# Tuning a minibinder against a YolD-like protein

The starting design is a 75-residue minibinder that lays two helices against a YolD-like family protein from *Ammoniphilus oxalaticus*.

Target: MIKDRGNIKWTSMMLAEHRGLLQQLEESARDVNPPVKSAEELAELAEQAAWALEQRRIVTISYWQNKRKQTTSGLIKQIDRRTQALMIVTECGGVSWIAAKTIFSFE

Starting design: SMAELEREAARSIELLERRNSEILGRLAASGKATPEEYQRAKDFAMIPLEILKEQLADMLAEARRRIAAGLPPHQ

A model of the two together, with the target as the first chain:
Amino acid sequence: MIKDRGNIKWTSMMLAEHRGLLQQLEESARDVNPPVKSAEELAELAEQAAWALEQRRIVTISYWQNKRKQTTSGLIKQIDRRTQALMIVTECGGVSWIAAKTIFSFE
Amino acid sequence: SMAELEREAARSIELLERRNSEILGRLAASGKATPEEYQRAKDFAMIPLEILKEQLADMLAEARRRIAAGLPPHQ
Repeated sequence: MIKDRGNIKWTSMMLAEHRGLLQQLEESARDVNPPVKSAEELAELAEQAAWALEQRRIVTISYWQNKRKQTTSGLIKQIDRRTQALMIVTECGGVSWIAAKTIFSFE
Repeated sequence: SMAELEREAARSIELLERRNSEILGRLAASGKATPEEYQRAKDFAMIPLEILKEQLADMLAEARRRIAAGLPPHQ
């Protein structure tokens, strides 16, 4: 199901009005960037991640990749400050590295 | 004005720094985190702060360019 193809950087009404033509736009929207986050959003992300680390809980991470909203669930096992990335280990043992700049939320 | 934008940026950074200190302080006081877990939380808390600083630096640079061009410094 194509649910989040319209989750594109908001710069004009043109993007909103063309949601009905999203399939064509998604294929040609190579310049779409992740939304810029406010200070409050960044603080909330820090709190959510700290809470997940303290509780050692599986989290669901919503993030932006390849001009699409993605989700991954797992444990945060490593933080690389040099690359600003998180290592997530899924329940199946898979490893994903997610750039923090792309993250919308931890659940 | 440029001065107002700079003050707003500084307040945003200070806010996030303060909230990071509160988060890490609560984690340390809980006694539940190993030193390794605490370090991971500390490392992660710095990343949103670094991102905020980068975003604000970009905003301020754009405002300076607009003023130099005789335009309003709108964000």

The binder's first helix follows the target helix running through Leu42, Ala46 and Glu54. Its second helix sets Phe44 among target Ala46, Ala49, Ile79, Leu86 and Phe106, with salt bridges to target Arg56 and Lys101 on either side.

However plausible, the structures and binding effects here are computed, not measured. Each mutant is built from and compared with the incumbent, the best design so far. Substitutions always name binder residues.

## Arg40Asn + Glu54Arg

Binder Arg40 grazes target Leu53 and strand residues 76–79, while binder Glu54 forms a salt bridge with target Lys101. Is binding tighter or looser after Arg40Asn + Glu54Arg?

Prediction: Looser, with no reliable placement on the target. The charge reversal may repel target Lys101, but either substitution could be responsible.

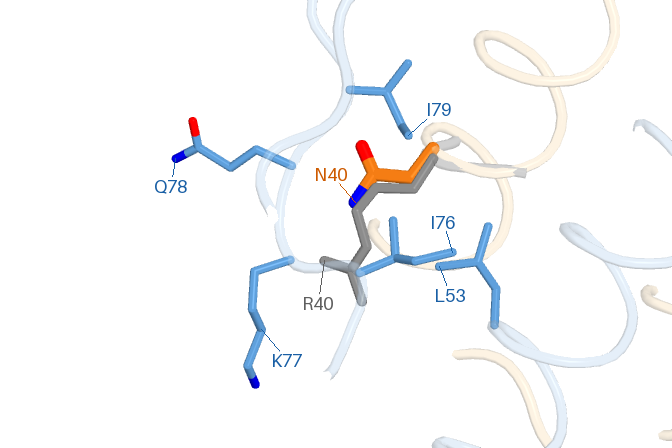
Arg40Asn overlaid on the incumbent's pose, with the old side chain gray, the new one orange, and target Leu53 and Ile76–Ile79 blue. Each close-up shows one of several predicted models, with close polar atoms joined by dashes; only those that persist from model to model count as bonds in the text.

## Ile47Asn

Binder Ile47 rests against target Gln84. How does Ile47Asn affect the thermodynamic favorability of binding?

Prediction: It goes down, and no convincing complex emerges. Although its partner is polar, this position probably needs isoleucine's nonpolar surface.

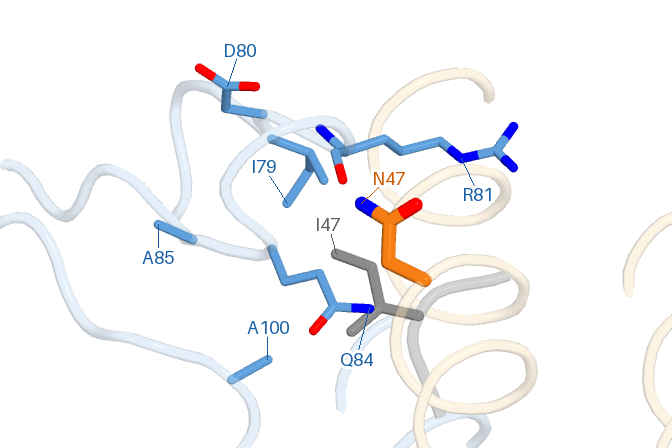
Ile47Asn overlaid on the incumbent's pose, near target Arg81, Gln84 and Ala100.

## Asp43Ile

Binder Asp43 lies against target Ile79 and Arg81. If the Asp43Ile mutant were made, would it lose grip?

Prediction: Yes, its grip would loosen, and its placement becomes uncertain. A negative charge beside target Arg81 may matter more than extra hydrophobic surface.

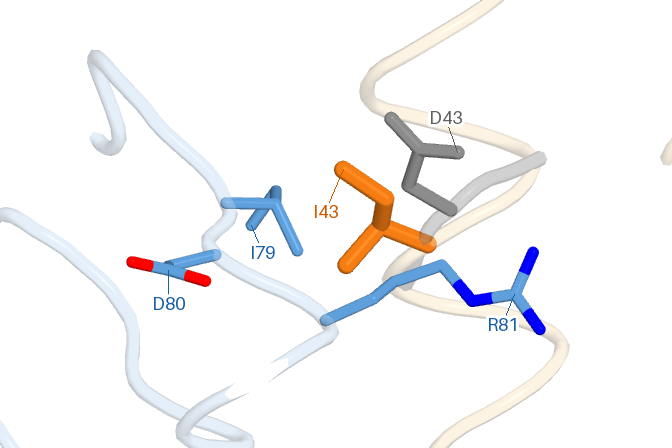
Asp43Ile overlaid on the incumbent's pose, beside target Ile79, Asp80 and Arg81.

## Glu37Thr + Asp58Arg

Binder Glu37 forms a salt bridge with target Arg56, whereas binder Asp58 has no consistent target partner. Could Glu37Thr + Asp58Arg cost some grip?

Prediction: Yes, the grip loosens, leaving no well-defined pose. Threonine cannot keep the salt bridge, a plausible cause, though the charge reversal may contribute.

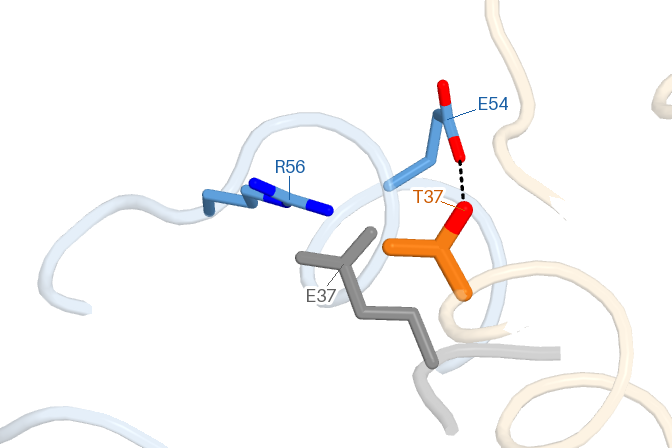
Glu37Thr near target Glu54 and Arg56.

## Glu37Tyr

Here the acidic partner of target Arg56 is replaced on its own. Tighter or looser binding after Glu37Tyr?

Prediction: Looser, and the binder cannot be placed with confidence. Tyrosine can stack against arginine, but that seems a poor replacement for charge pairing here.

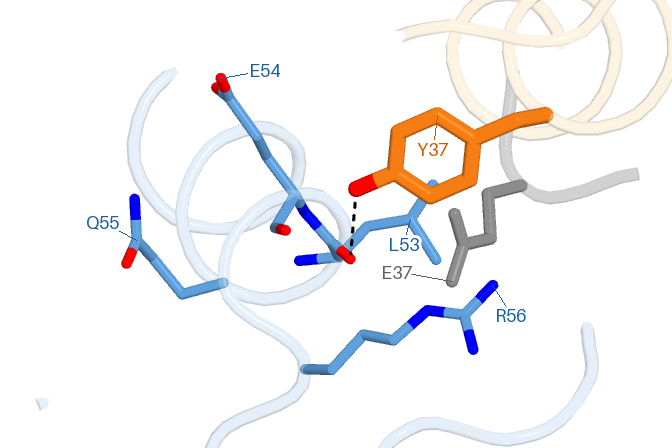
Glu37Tyr beside target Leu53 through Arg56.

## Asn20Trp + Met46Ser

Binder Asn20 just reaches target Ala46, and binder Met46 leans on target Arg81. How is the favorability of binding affected by Asn20Trp + Met46Ser?

Prediction: It goes down, without a dependable pose. Tryptophan may crowd the target helix, or serine may sacrifice useful packing; the two cannot be separated.

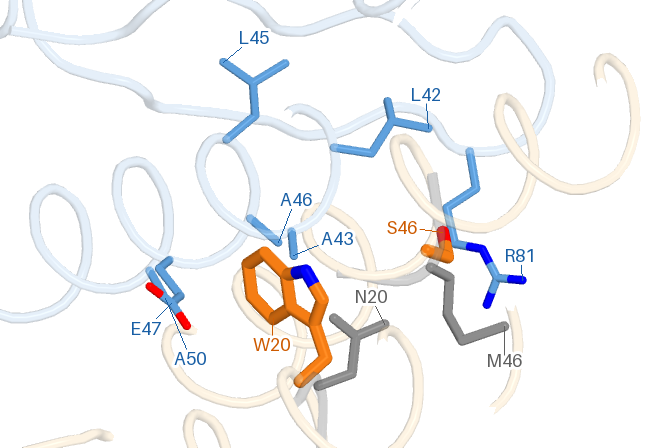
Asn20Trp + Met46Ser overlaid on the incumbent's pose, near target Ala46, Glu47 and Arg81.

## Ile47His

Binder Ile47 still meets target Gln84. Would an Ile47His mutant lose grip?

Prediction: Yes, it would hold more loosely, with no clear bound arrangement. Histidine and asparagine differ in shape but are both polar, strengthening the case for a hydrophobic side chain here.

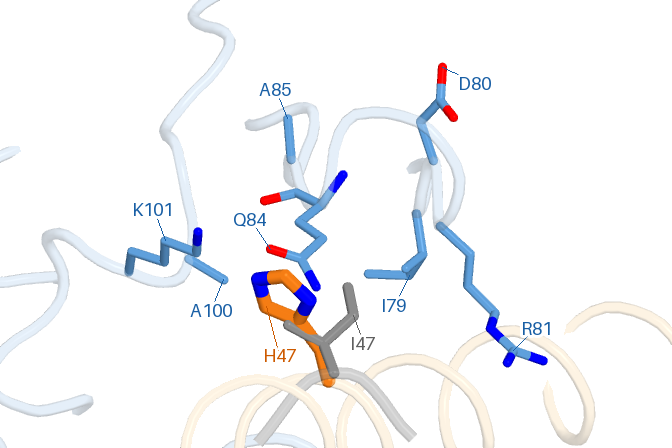
Ile47His overlaid on the incumbent's pose, near target Arg81, Gln84 and Lys101.

## Leu15Glu + Gln55Tyr

Binder Leu15 makes no lasting target contact. Binder Gln55 touches target Val36 and hydrogen-bonds to the backbone of target Lys37. Could Leu15Glu + Gln55Tyr weaken the grip?

Prediction: No, it stays about as before, and the starting design remains the incumbent. Tyr55 keeps the packing but drops the hydrogen bond. Binder Arg19 loses its salt bridge to target Glu47 and binder Ile51 leaves target Leu42, while binder Ala41 meets target Ala50. These changes may roughly cancel.

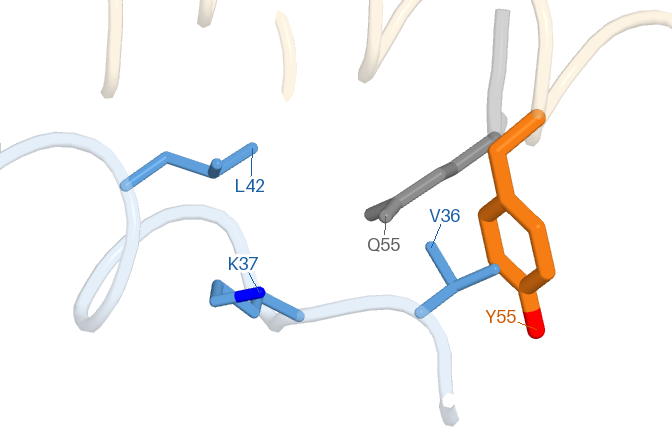
Gln55Tyr beside target Val36, Lys37 and Leu42.

## Asp43Thr + Gln55Val

Binder Asp43 contacts target Ile79 and Arg81, and binder Gln55 engages target Val36 and Lys37. Tighter or looser after Asp43Thr + Gln55Val?

Prediction: Looser, and the pose is unresolved. Threonine lacks the charge and valine's side chain cannot hydrogen-bond, so either loss could matter.

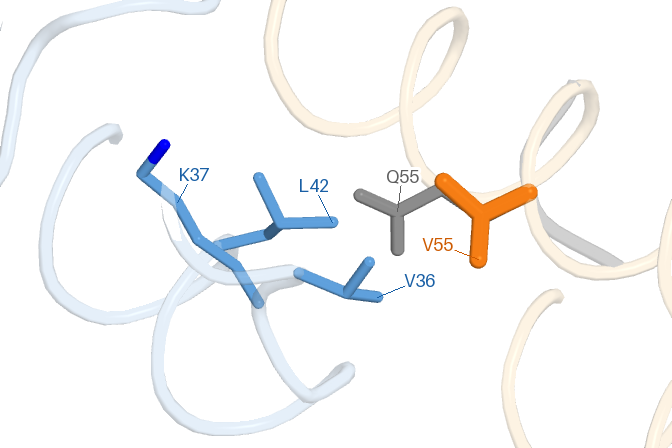
Gln55Val overlaid on the incumbent's pose, beside target Val36, Lys37 and Leu42.

## Glu37Asp + Phe44Lys

Binder Glu37 pairs with target Arg56, and binder Phe44 occupies the hydrophobic patch around target Ile79 and Phe106. What does Glu37Asp + Phe44Lys do to the favorability of binding?

Prediction: It goes down, and no trustworthy complex forms. Burying lysine's charge among nonpolar residues is probably costly, although this mutant does not isolate that effect.

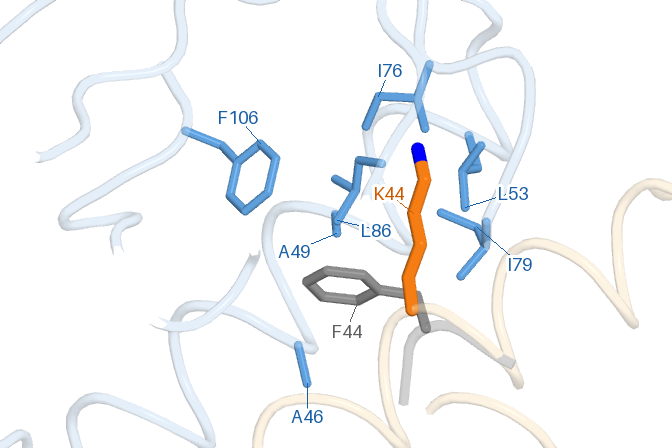
Phe44Lys overlaid on the incumbent's pose, among target Ala49, Ile79, Leu86 and Phe106.

## Ser12Gln + Glu37Asp

Binder Ser12 skims target Ala39, while binder Glu37 both lies against target Arg56 and pairs with its charge. If Ser12Gln + Glu37Asp were made, would it lose grip?

Prediction: No, its grip would tighten, and this mutant becomes the incumbent. Gln12 remains a marginal contact, Asp37 keeps the salt bridge, and binder Ala41 gains target Ala50. The shorter acid may let the helix settle closer, but neither substitution can be credited alone.

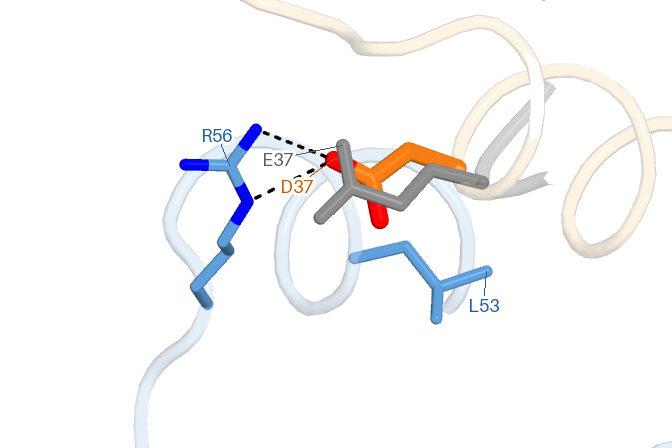
Glu37Asp near target Leu53 and Arg56.

## Asp43Glu

In the new incumbent, Asp43 still touches target Ile79 and Arg81. Could Asp43Glu cost the binder some grip?

Prediction: Yes, the grip loosens. Glu43 keeps target Arg81 but loses Ile79, and closer packing of binder Gln12 against target Ala39 does not compensate. Alongside the isoleucine and threonine mutants, this suggests that both charge and short length matter.

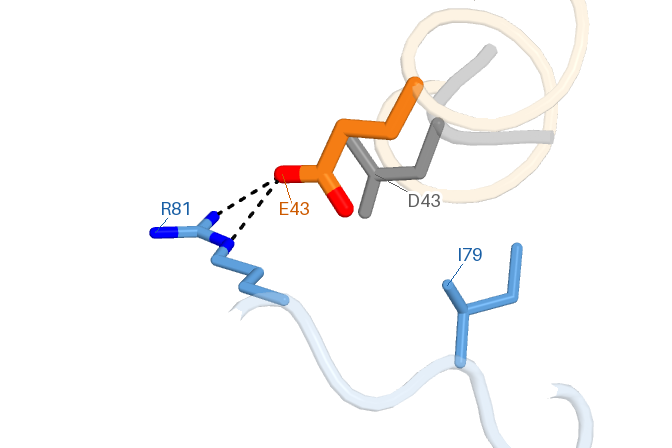
Asp43Glu beside target Ile79 and Arg81.

## Arg40Gln + Ile51Ser

Binder Arg40 now rests on target Leu53, and binder Ile51 nestles among target Leu42, Ala100 and Lys101. Tighter or looser after Arg40Gln + Ile51Ser?

Prediction: Looser, and the binder shifts. Gln40 meets target Gln78, while Ser51 only brushes target Lys101. Binder Ile47 gains target Ala100, but binder Asp43 loses target Ile79 and binder Gln55 loses its hydrogen bond. Removing isoleucine's bulk may unseat the helix, though the other substitution could share the blame.

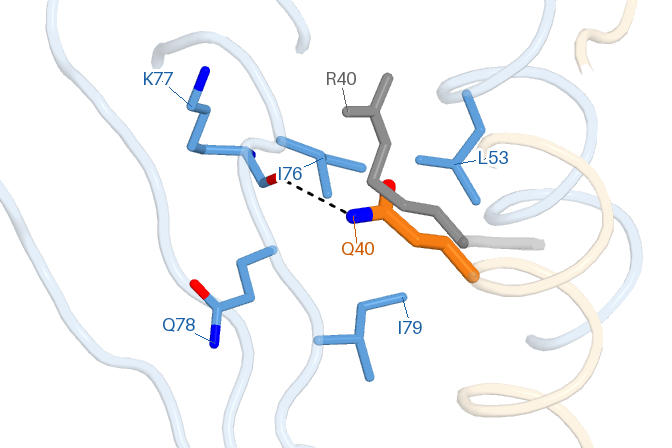
Arg40Gln near target Leu53 and Ile76–Ile79.

## Asn20Ile

Binder Asn20 has only glancing contact with target Ala46. How does Asn20Ile affect the thermodynamic favorability of binding?

Prediction: It goes up, and Ile20 joins Gln12 and Asp37 in the incumbent. The isoleucine has no steady partner on the target, so the contacts do not explain the gain.

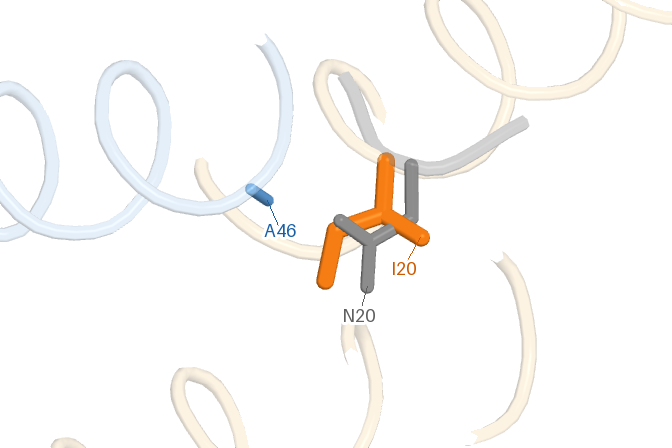
Asn20Ile near target Ala46.

## Leu27Phe

Binder Leu27 sits against target Glu54. Would a Leu27Phe mutant lose grip?

Prediction: No, its grip stays about the same, and leucine is retained. Phe27 spreads across target Ala50, Leu53 and Glu54, but binder Ala41 leaves target Ala50 and binder Glu50 loses a hydrogen bond to target Gln84. The ring seems to trade existing contacts for new ones.

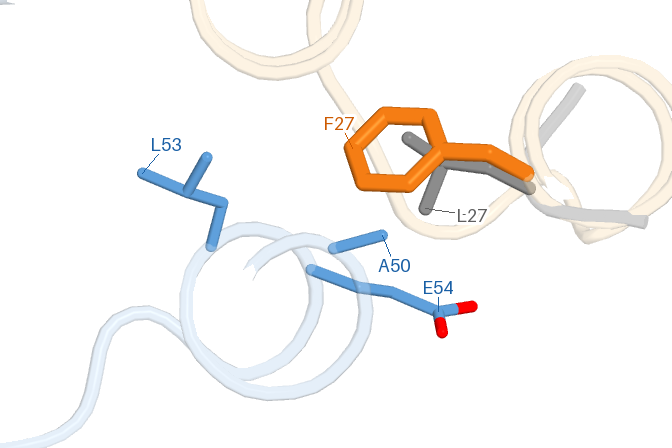
Leu27Phe beside target Ala50, Leu53 and Glu54, with the incumbent overlaid on the mutant's pose.

## Met46Trp

Binder Met46 lies along target Arg81. Could Met46Trp cost some grip?

Prediction: Yes, the grip loosens. Trp46 keeps that contact, but binder Glu50 loses its salt bridge to target Arg81 and its hydrogen bond to target Gln84. Binder Ala41 also parts from target Ala50. The rigid ring may disturb interactions that flexible methionine accommodates.

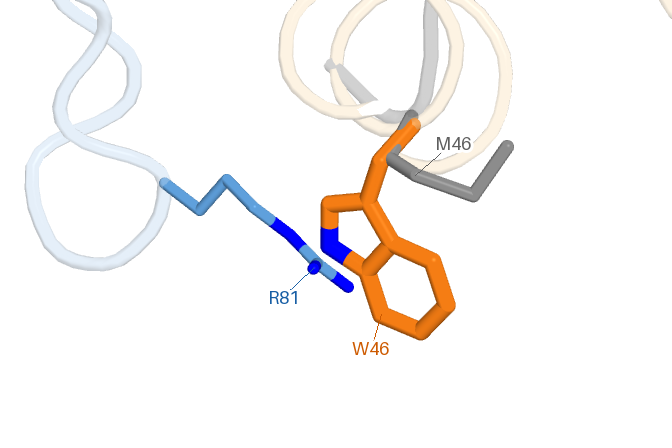
Met46Trp beside target Arg81, with the incumbent overlaid on the mutant's pose.

## Arg40Met + Pro48Leu

Binder Arg40 touches target Leu53 and hydrogen-bonds to the backbone of target Ile76. Binder Pro48 contacts target Leu42. Tighter or looser after Arg40Met + Pro48Leu?

Prediction: Much tighter, and both substitutions are kept. Met40 lies across target Leu53, Lys77, Gln78 and Ile79, while Leu48 covers target Leu42, Leu45 and Ala46. Binder Gln12 and Leu15 close on target Ala39, with Gln12 hydrogen-bonding to its backbone. Binder Ile51 loses target Leu42, and binder Glu54 loses its salt bridge to target Lys101.

Both new side chains offer nonpolar packing, and replacing a mid-helix proline probably steadies the backbone. Their separate shares of the gain are unknown.

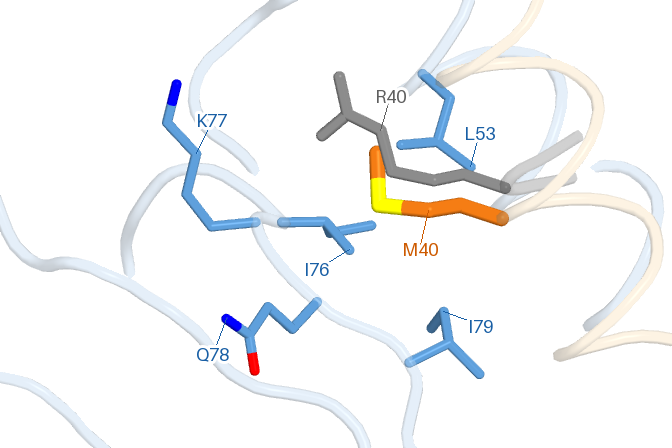
Arg40Met near target Leu53 and Ile76–Ile79.

## What this target wants from a binder

The best design overall carries Ser12Gln + Asn20Ile + Glu37Asp + Arg40Met + Pro48Leu. Its interface is confidently modelled, and it is predicted to bind far better than the start.

Final design: SMAELEREAARQIELLERRISEILGRLAASGKATPEDYQMAKDFAMILLEILKEQLADMLAEARRRIAAGLPPHQ

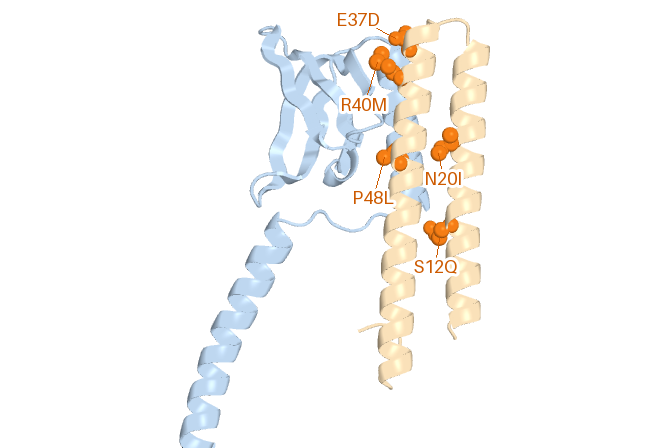
The final complex, with the target pale blue, the binder pale orange and the substituted side chains as orange spheres.

The predictions favor a hydrophobic face along the binder's second helix: aromatic Phe44 at the center, flanked by Met40, Ile47, Leu48 and Ile51. They also favor isoleucine at binder position 20, for reasons the contacts leave open.

Around that core, they favor short acids facing the target's arginines: binder Asp37 with target Arg56, and binder Asp43 with target Arg81, which binder Met46 and Glu50 also engage. Binder Gln12 and Gln55 hydrogen-bond to the target backbone, while binder Arg19 and Arg26 pair with target Glu47.

They argue against polar residues at binder position 47, removing the acid at 37 or 43, lengthening it at 43, and tryptophan at 46. Lysine at 44 and serine at 51 also look unfavorable, though each appears only alongside another substitution. Added bulk is no sure route to better predicted binding, since new contacts can come at the expense of those already made.